Designing a nanobody against the isochorismatase family protein YecD

The nanobody covers a mostly helical patch on YecD, an isochorismatase family protein from Hyphomicrobiales. Two stretches of the target chain form this surface. One presents a histidine, two aspartates and a glutamine, while the other is rich in alanine and glycine, which leave the backbone accessible.

The target sequence is: MPDALPSIAADPYSWPFDGKWRANGSALLLLGFQHAVVDALDAQTETAIAARLTAAVNARNMLVVASRRGRVASGSTILKRRMRLEDAAPEPETAGWQLAGALDLPAATPVFDHAGDNAFYGTGLEAMLSARGIRNLLICGLPTEGLVHATQRNANDMGFECLAIADACKGTSEDKHSGQLRITKFGNGLFGAVATSEAVLRSVLEK

The starting nanobody is: QVQLVESGGGLVQPGRSLRLSCAASGYDFKLYGMAWYRQAPGKQRELVASIYDDGLADYADSVKGRFTISRDNGKNTVYLQMNSLKPEDTAVYYCNVYGKDYWGQGTQVTVSS

In silico complex, binder last:
């Protein structure tokens, strides 16, 4: 097949499971790389890694999409009462809500806005991925145990084969980050595999 | 470690302008958002303006259109250009690493006839 890419060294299996993958059947998901979130989690390193991944996969004409979580007045009333005014999500239309400039995204990059911690819920993300014949998802984002976790679990149930890029994700603590990635690999990769950005780049940059 | 040093405050008449500077050191300045807060006597400290690493900025309603926050990542410096100053702008102005507990000592701005 033209443009087949070598498998990626990953845990618990070399990704994808059936060997090779293609840029035109894959997407890079950049979940929640927003100014206020990056600063709150000290995720500048992970954002820079996501930018490198974006540049590399764009050179292969791979779909890149981003998501933003925003606190909205029309969210669940129980959630609003439970969080009071302490919901960590940025307010929409503020600088803190916007995608971090360090992500260095092309202006035409699709962006999906959501109120909850799942980029598929209430958005057009599934429809876009399906319309383009996407089967393979490379996933990075913030936080590992929230938006990344819920989105990847949902994608797995939809039949996407997912790869979480560990060093392009950051949790609210290292313990939560590491614990979440261990759960992601549950049952010999039930929710997908985990790799480093170096392993991903080694495949993407292969001639 | 983290040091923030404000300058540029002073006494000015209403309608005039001032430019505040904040020199930052002890961290990787270009990677973090910066903010200006102010505190008038007997009042709580309030956010005036914030700017992220890429230059995107937010302003308090009371200063929107009159104040401009900017940064020079090559000089590790954040600025506040304050135009059309009013007596209500009288306060100590503080530089802050936005969202973090790192503050300068403040610079006094007094707007008075």
């Amino acid at each position: 097949m033209p443009d087949a890419l070598p498998s990626i060294a990953a845990d618990p299996y070399s990704w994808p499971f059936d060997g090779k993958w293609r840029a035109n059947g894959s997407a890079l998901l950049l979940l929640g790389f927003q100014h206020a979130v990056v600063d709150a989690l000290d995720a500048q390193t992970e954002t820079a890694i996501a930018a490198r991944l974006t540049a590399a996969v764009n050179a292969r004409n791979m779909l890149v999409v981003a998501s933003r979580r925003g606190r909205v007045a029309s969210g669940s009333t129980i959630l609003k009462r439970r969080m009071r005014l302490e919901d960590a999500a940025p307010e929409p239309e503020t600088a803190g809500w916007q995608l971090a400039g360090a992500l260095d995204l092309p202006a035409a990059t699709p962006v999906f806005d959501h109120a909850g911690d799942n980029a598929f819920y209430g958005t057009g993300l599934e429809a876009m991925l399906s319309a383009r014949g996407i089967r393979n998802l490379l996933i990075c984002g913030l936080p590992t145990e929230g938006l990344v976790h819920a989105t990847q679990r949902n994608a797995n149930d939809m039949g996407f084969e997912c790869l979480a890029i560990a060093d392009a994700c950051k949790g609210t603590s290292e313990d939560k980050h590491s614990g979440q990635l261990r759960i992601t690999k549950f049952g010999n990769g039930l929710f997908g595999a985990v790799a480093t950005s170096e392993a991903v780049l080694r495949s993407v940059l292969e001639k | 470690q983290v040091q923030l040093v404000e300058s540029g405050g002073g006494l000015v008449q209403p309608g005039r302008s001032l430019r505040l500077s904040c020199a930052a050191s002890g961290y990787d300045f270009k990677l973090y958002g910066m903010a200006w807060y102010r505190q008038a006597p007997g009042k709580q400290r309030e956010l005036v303006a914030s700017i992220y690493d890429d230059g995107l900025a937010d302003y308090a309603d009371s200063v929107k259109g009159r104040f401009t926050i900017s940064r020079d990542n090559g000089k590790n410096t954040v600025y506040l250009q304050m135009n059309s100053l009013k007596p209500e702008d009288t306060a100590v102005y503080y530089c802050n690493v936005y969202g973090k507990d790192y503050w300068g000592q403040g610079t006094q701005v007094t707007v008075s006839s």

Residues are numbered sequentially along each chain, not by an antibody scheme. All structures and outcomes here are computed predictions, and none has been checked by experiment.

At the start, the binder's CDR1 meets target D39 and Q44, CDR2 lies over target H35 and the stretch from T94 to G101, and CDR3 reaches target D39 and D42. Every replacement is made in the binder, on the running best.

Trial 1 makes D54→W and L56→Y in CDR2. Binder D54 hydrogen-bonds to target H35 and the G101 backbone, while L56 rests against target H35, A95 and Q98. Predicted affinity decreases sharply, and the starting design stays. No reliable binding pose emerges, so new contacts cannot be read, but two large rings may fit poorly around the target histidine.

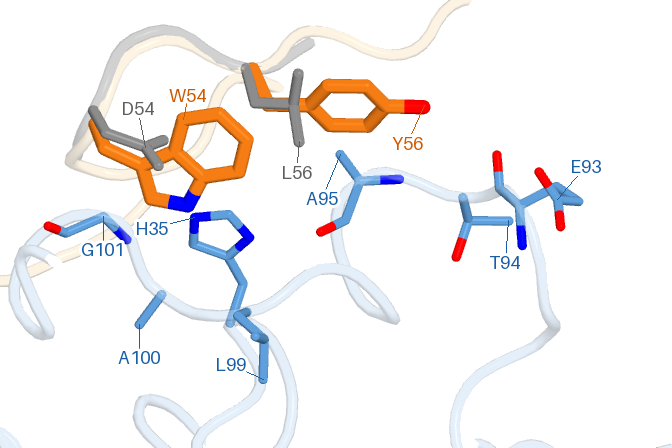
D54→W and L56→Y overlaid on the earlier pose near target H35, A95 and G101, with old side chains gray, new ones orange and target residues blue. The close-ups each come from a single predicted structure, whose polar contacts are dashed; the text counts only contacts that most of the models share.

Trial 2 combines L31→I in CDR1 with D53→H in CDR2. The binder's L31 backbone hydrogen-bonds to target Q44, and D53 only grazes target H35. Predicted affinity increases greatly, and both replacements carry forward. I31 now packs against target Q44, while H53 lies on target A100 and A102 and hydrogen-bonds to the A102 backbone. Elsewhere, binder Y98 gains contact with target A36, and L56 loses target A95. A histidine ring plausibly suits this spot because it can both cover small side chains and bond to exposed backbone, though neither replacement is tested alone.

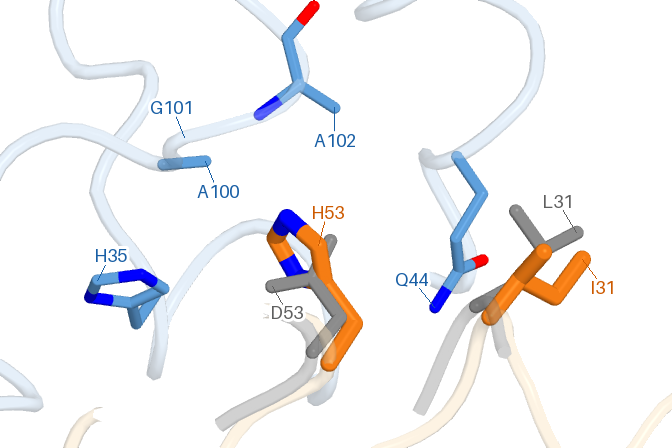
L31→I and D53→H with target Q44, A100 and A102.

Trial 3 tries H53→S and D54→G. Binder H53 covers target A100 and A102, and D54 bonds to target H35 and G101. The result is a large decrease in predicted affinity. S53 hydrogen-bonds to target D39 instead, G54 finds no steady partner, and binder I31 and Y32 come off target Q44. Shortening both side chains seems to let the nanobody shift, and new contacts such as Y32 against target D42 do not compensate.

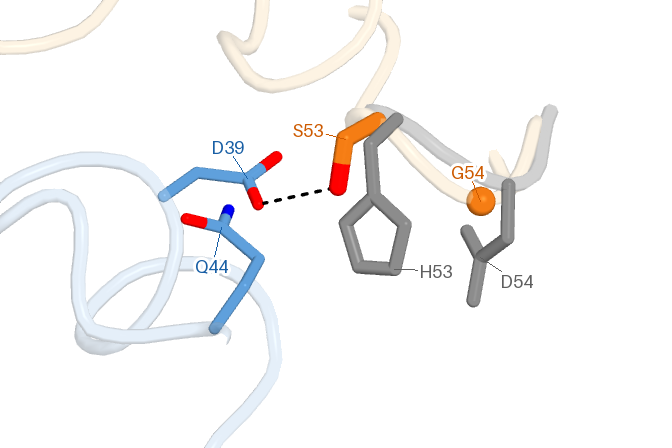
H53→S and D54→G near target D39 and Q44, with the old binder overlaid on the new pose.

Trial 4 makes D54→S and D58→N. Binder D54 engages target H35 and G101, while D58 sits against target T94 and A95 and bonds to the backbone of A95 and G96. Predicted affinity decreases steeply, with no dependable pose. Both new residues remain polar, which suggests that at least one site needs the charge or geometry of a carboxylate.

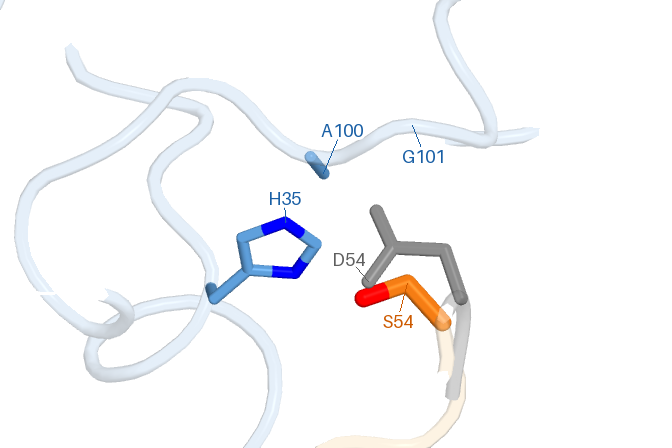
D54→S with target H35, A100 and G101.

In trial 5 the replacements are I31→Y and D54→G. Binder I31 touches target Q44, and D54 bonds to target H35 and G101. There is a large decrease in predicted affinity, and the binder's placement is uncertain. Glycine has no side chain to take over the aspartate's role, a likely cost, although the tyrosine may contribute.

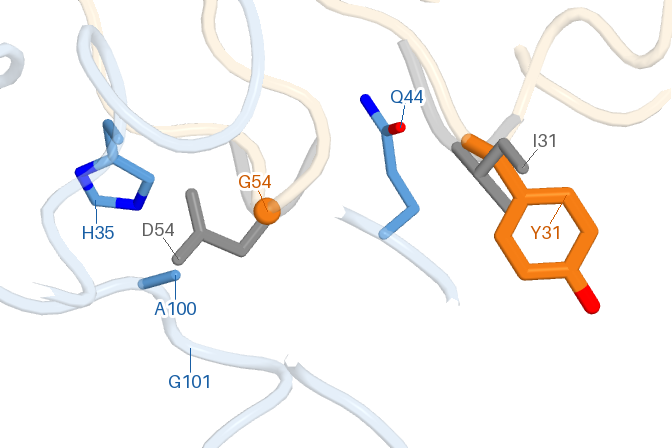
I31→Y and D54→G on the earlier pose, near target H35, Q44 and G101.

Trial 6 pairs A57→I with K100→R. Binder A57 hardly reaches target A95, whereas K100 in CDR3 forms a salt bridge with target D42 and bonds to the D39 backbone. Predicted affinity decreases greatly, leaving no trustworthy pose. Since arginine keeps the charge, the trouble may be its broader tip or the branched side chain at 57.

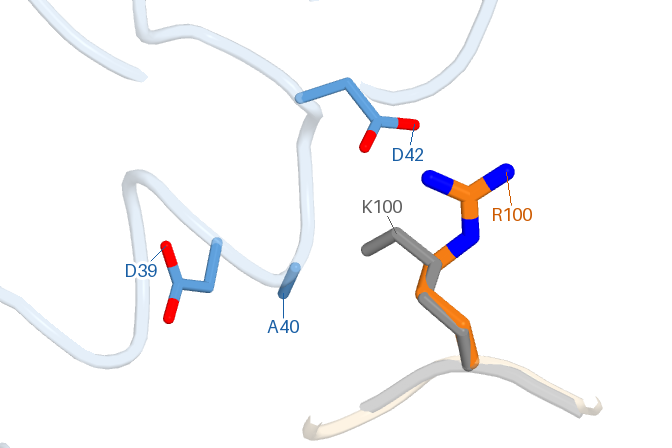
K100→R on the earlier pose, near target D39, A40 and D42.

Trial 7 introduces G33→Y and L56→R. The backbone of binder G33 hydrogen-bonds to target D39, and L56 leans on target H35. A steep decrease in predicted affinity follows, without a clear binding mode. A tyrosine may not fit where the backbone approaches so closely, and arginine puts a charge in place of a nonpolar contact.

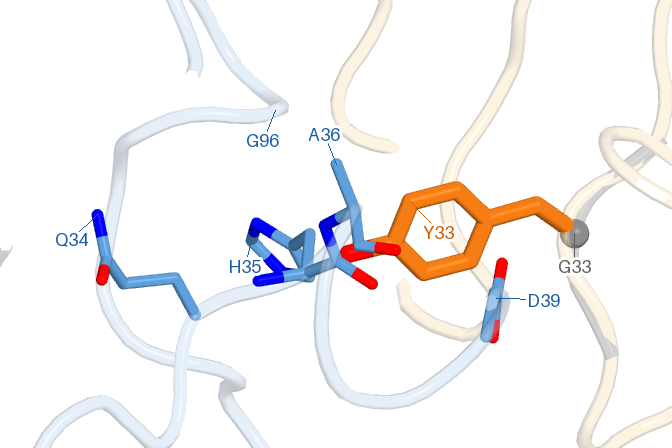
G33→Y on the earlier pose, near target H35, A36 and D39.

Trial 8 makes D54→G and D58→E. These binder aspartates bond to target H35 and G101, and to target A95 and G96, respectively. Predicted affinity decreases by a wide margin, and the pose is unresolved. Glutamate's extra carbon could misplace the carboxylate, but the loss of D54 might be explanation enough.

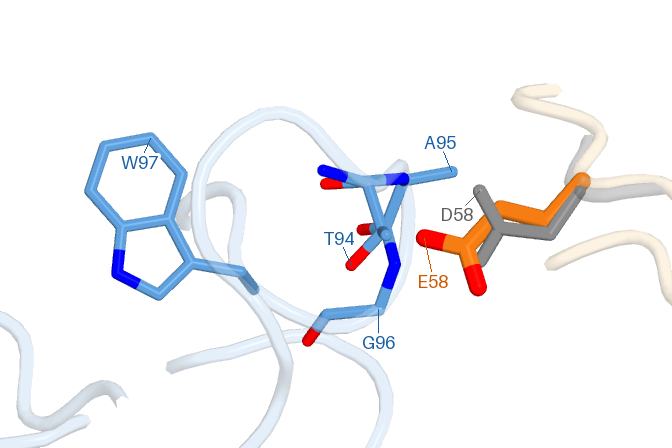
D58→E on the earlier pose, near target T94, A95 and G96.

Trial 9 tests D58→F and Y98→I. Binder D58 bonds to the target backbone at A95 and G96, and Y98 in CDR3 lies against target A36 and D39. The pair brings a large decrease in predicted affinity and no convincing pose. Phenylalanine cannot accept the aspartate's hydrogen bonds, and isoleucine lacks the tyrosine's reach, so either could be responsible.

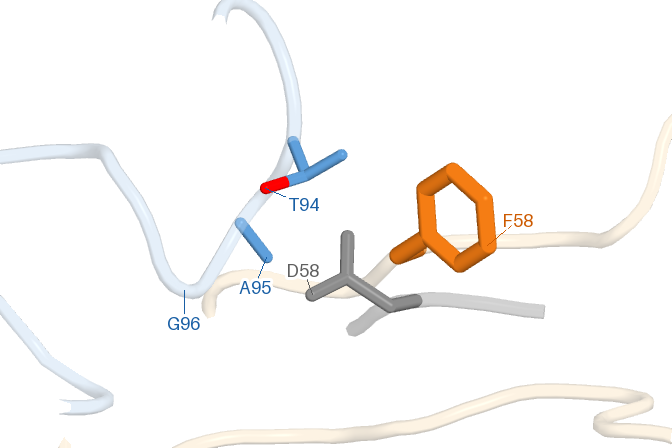
D58→F with target T94, A95 and G96.

Trial 10 combines Y52→L and D58→T. Binder Y52 spans target H35, A95 and G96, and D58 engages target T94 through G96. Predicted affinity decreases sharply. The complex is too uncertain to inspect, but the change may weaken two neighboring holds on the same stretch of the target.

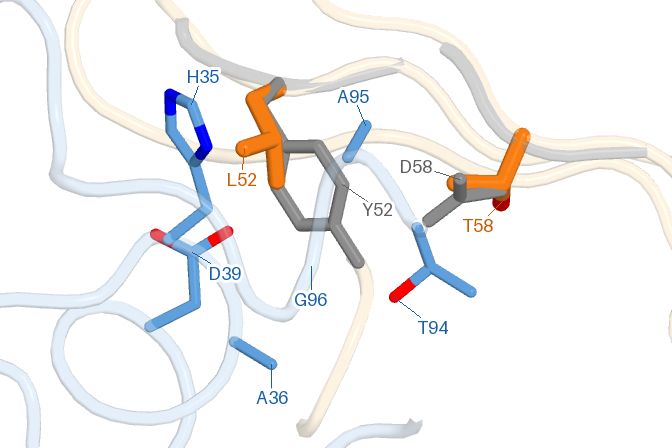
Y52→L and D58→T on the earlier pose, near target H35, A95 and G96.

Trial 11 makes I31→F and L56→F, where the binder touches target Q44 and H35, respectively. The decrease in predicted affinity is large, and no pose is well supported. Both positions stay hydrophobic, so size or shape is the more likely problem.

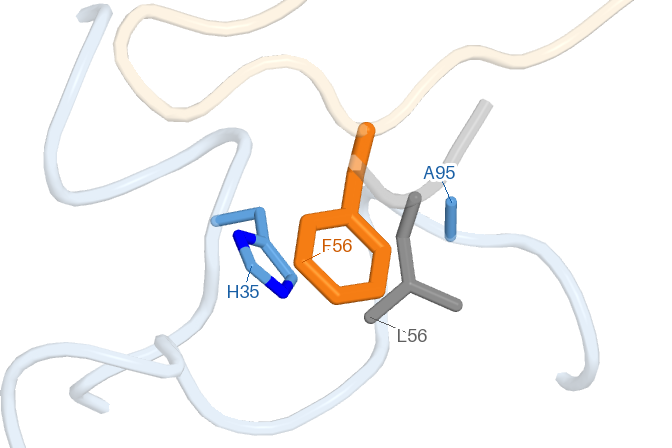
L56→F with target H35 and A95.

Trial 12 joins G33→A to L56→F. Binder G33 bonds through its backbone to target D39, and L56 contacts target H35. Predicted affinity decreases greatly, with the binding geometry unsettled. The phenylalanine shared with trial 11 is a suspect, but even a methyl group at 33 could crowd the interface.

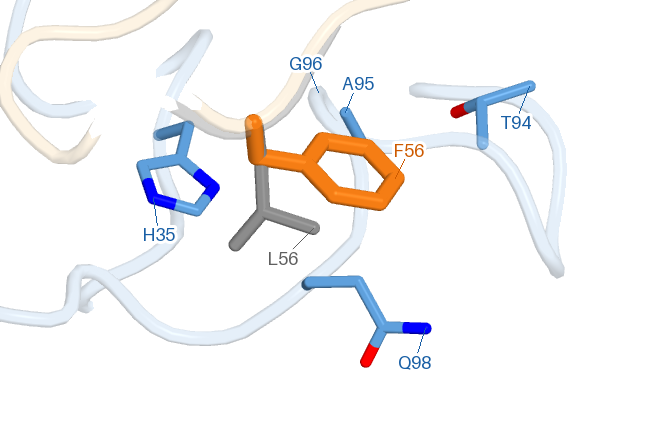
L56→F on the earlier pose, near target H35, A95 and Q98.

Trial 13 tries Y52→H and H53→L. Binder Y52 covers target H35, A95 and G96, and H53 covers target A100 and A102. This produces a steep decrease in predicted affinity and no credible pose. Possibly the smaller ring at 52 covers too little, or the leucine side chain, unable to hydrogen-bond, is a poor partner for exposed backbone.

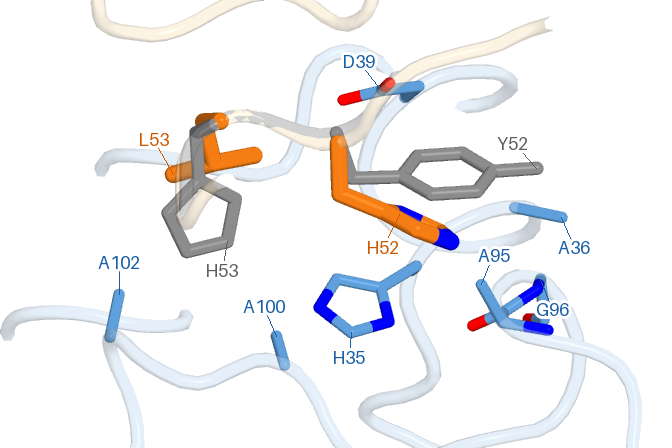
Y52→H and H53→L on the earlier pose, near target H35, A95 and A102.

Trial 14 makes G33→N and D54→V. Binder G33 bonds to target D39, and D54 to target H35 and G101. Predicted affinity decreases heavily, and the nanobody cannot be placed reliably. Valine is close to aspartate in size but lacks its polar atoms, while asparagine may need more room than position 33 offers.

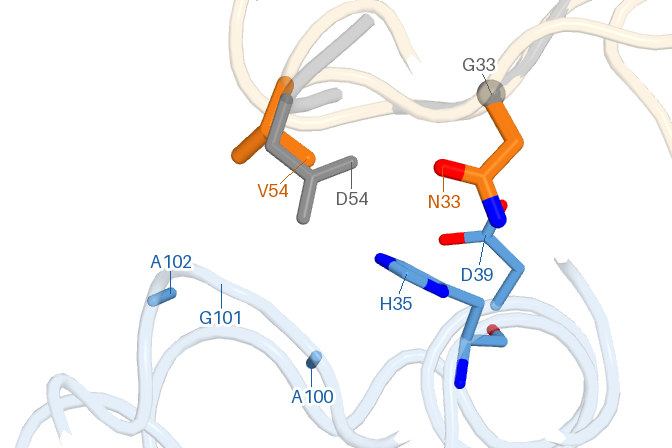
G33→N and D54→V on the earlier pose, near target H35, D39 and G101.

Trial 15 changes CDR1 with I31→M and Y32→R. Both old binder residues rest against target Q44. A large increase in predicted affinity makes this the running best. M31 keeps the contact with target Q44, and R32 forms a salt bridge with target D42, while binder K100 loses its bond to the target D39 backbone. A second positive charge beside this acidic patch is a plausible reason for the gain, although the flexible methionine may also help.

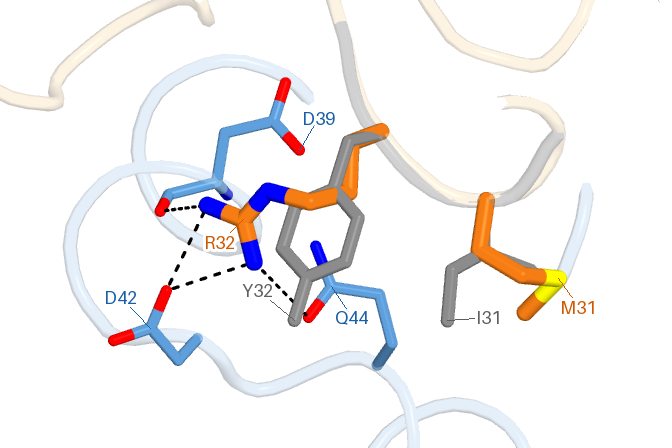
I31→M and Y32→R with target D39, D42 and Q44.

Trial 16 pairs Y52→Q with D54→N. Binder Y52 lies over target H35, A95 and G96, and D54 bonds to target H35 and G101. Predicted affinity decreases sharply, with no reliable structure to explain why. Losing the aromatic face, the negative charge or both may loosen the grip around the target histidine.

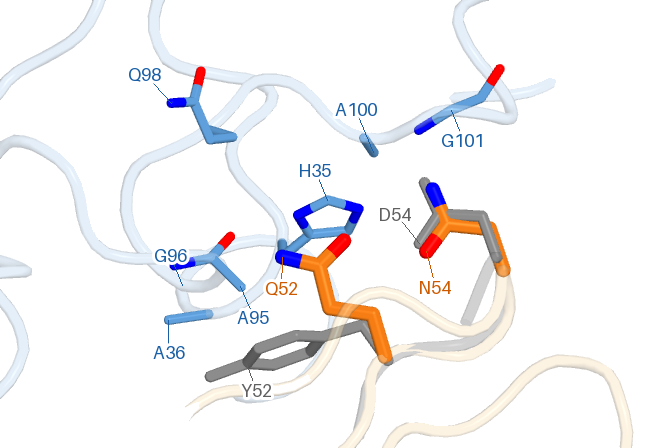
Y52→Q and D54→N on the earlier pose, near target H35, G96 and G101.

Trial 17 makes R32→Q and G33→A. Binder R32 pairs with target D42, and the G33 backbone bonds to target D39. The outcome is a large decrease in predicted affinity. Both interactions disappear, with Q32 only brushing target Q44 and A33 scarcely reaching target D39. Binder Y98 also leaves target A36 and D39, and K100 loses a bond to the target A40 backbone, although Y52 and L56 pick up contacts with target D39 and Q98. The lost charge and added methyl may together ease CDR1 and CDR3 off the surface.

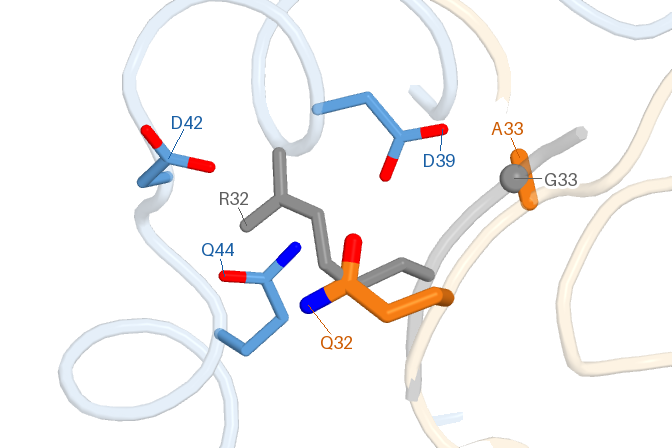
R32→Q and G33→A with target D39, D42 and Q44.

Trial 18 tests G33→F and A57→L. Binder G33 bonds to target D39, and A57 makes only marginal contact with target A95. Predicted affinity decreases greatly, and the pose is indeterminate. Crowding at 33 would fit every replacement tried there, though each comes with a second change.

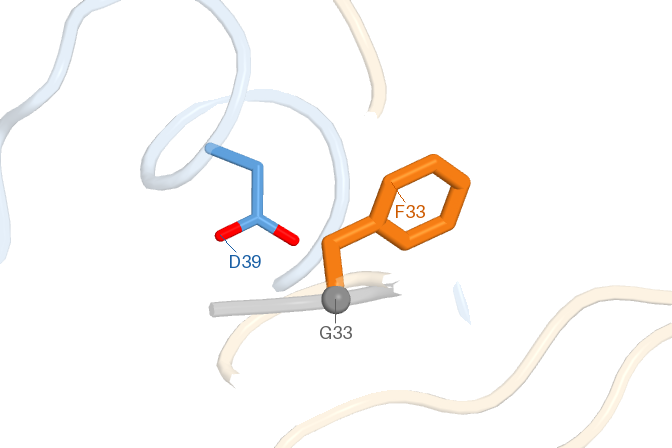
G33→F on the earlier pose, beside target D39.

The best design overall comes from trial 15. It carries L31→M, Y32→R and D53→H relative to the start, with much higher predicted affinity and a confidently modelled interface.

Its sequence is: QVQLVESGGGLVQPGRSLRLSCAASGYDFKMRGMAWYRQAPGKQRELVASIYHDGLADYADSVKGRFTISRDNGKNTVYLQMNSLKPEDTAVYYCNVYGKDYWGQGTQVTVSS

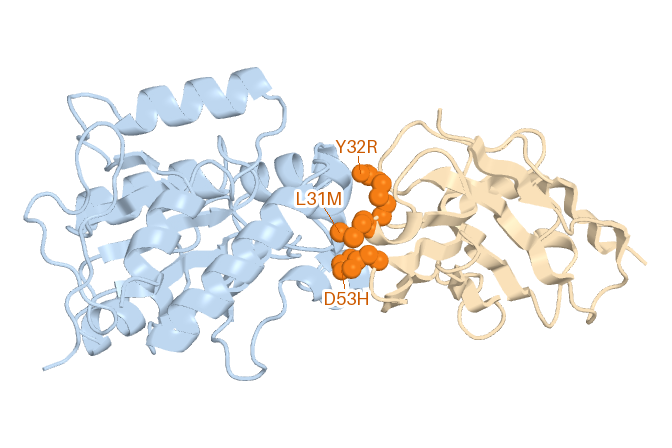
The whole final complex, with the target pale blue, the binder pale orange and side chains that differ from the start as orange spheres.

The predictions favor a binder that meets the target's acidic patch with positive charge. Binder R32 and K100 both pair with target D42, glycine at 33 lets the backbone bond to target D39, and Y98 covers target A36 and D39. An unbranched, flexible M31 sits against target Q44.

Around target H35 and the alanine- and glycine-rich stretch, they favor flat rings and short hydrogen-bonding groups in CDR2. That means tyrosine at 52 across target H35, A95 and G96, histidine at 53 over target A100 and A102, leucine at 56 against target H35, and aspartates at 54 and 58 to engage the target backbone.

They disfavor designs that give up either aspartate, add a side chain at 33, put aromatic rings at 31, enlarge 56 or 57, or exchange binder Y52, H53, Y98 or K100. Because the replacements all come in pairs, these warnings are firmest at binder positions 33, 54 and 58, where many different combinations decrease predicted affinity.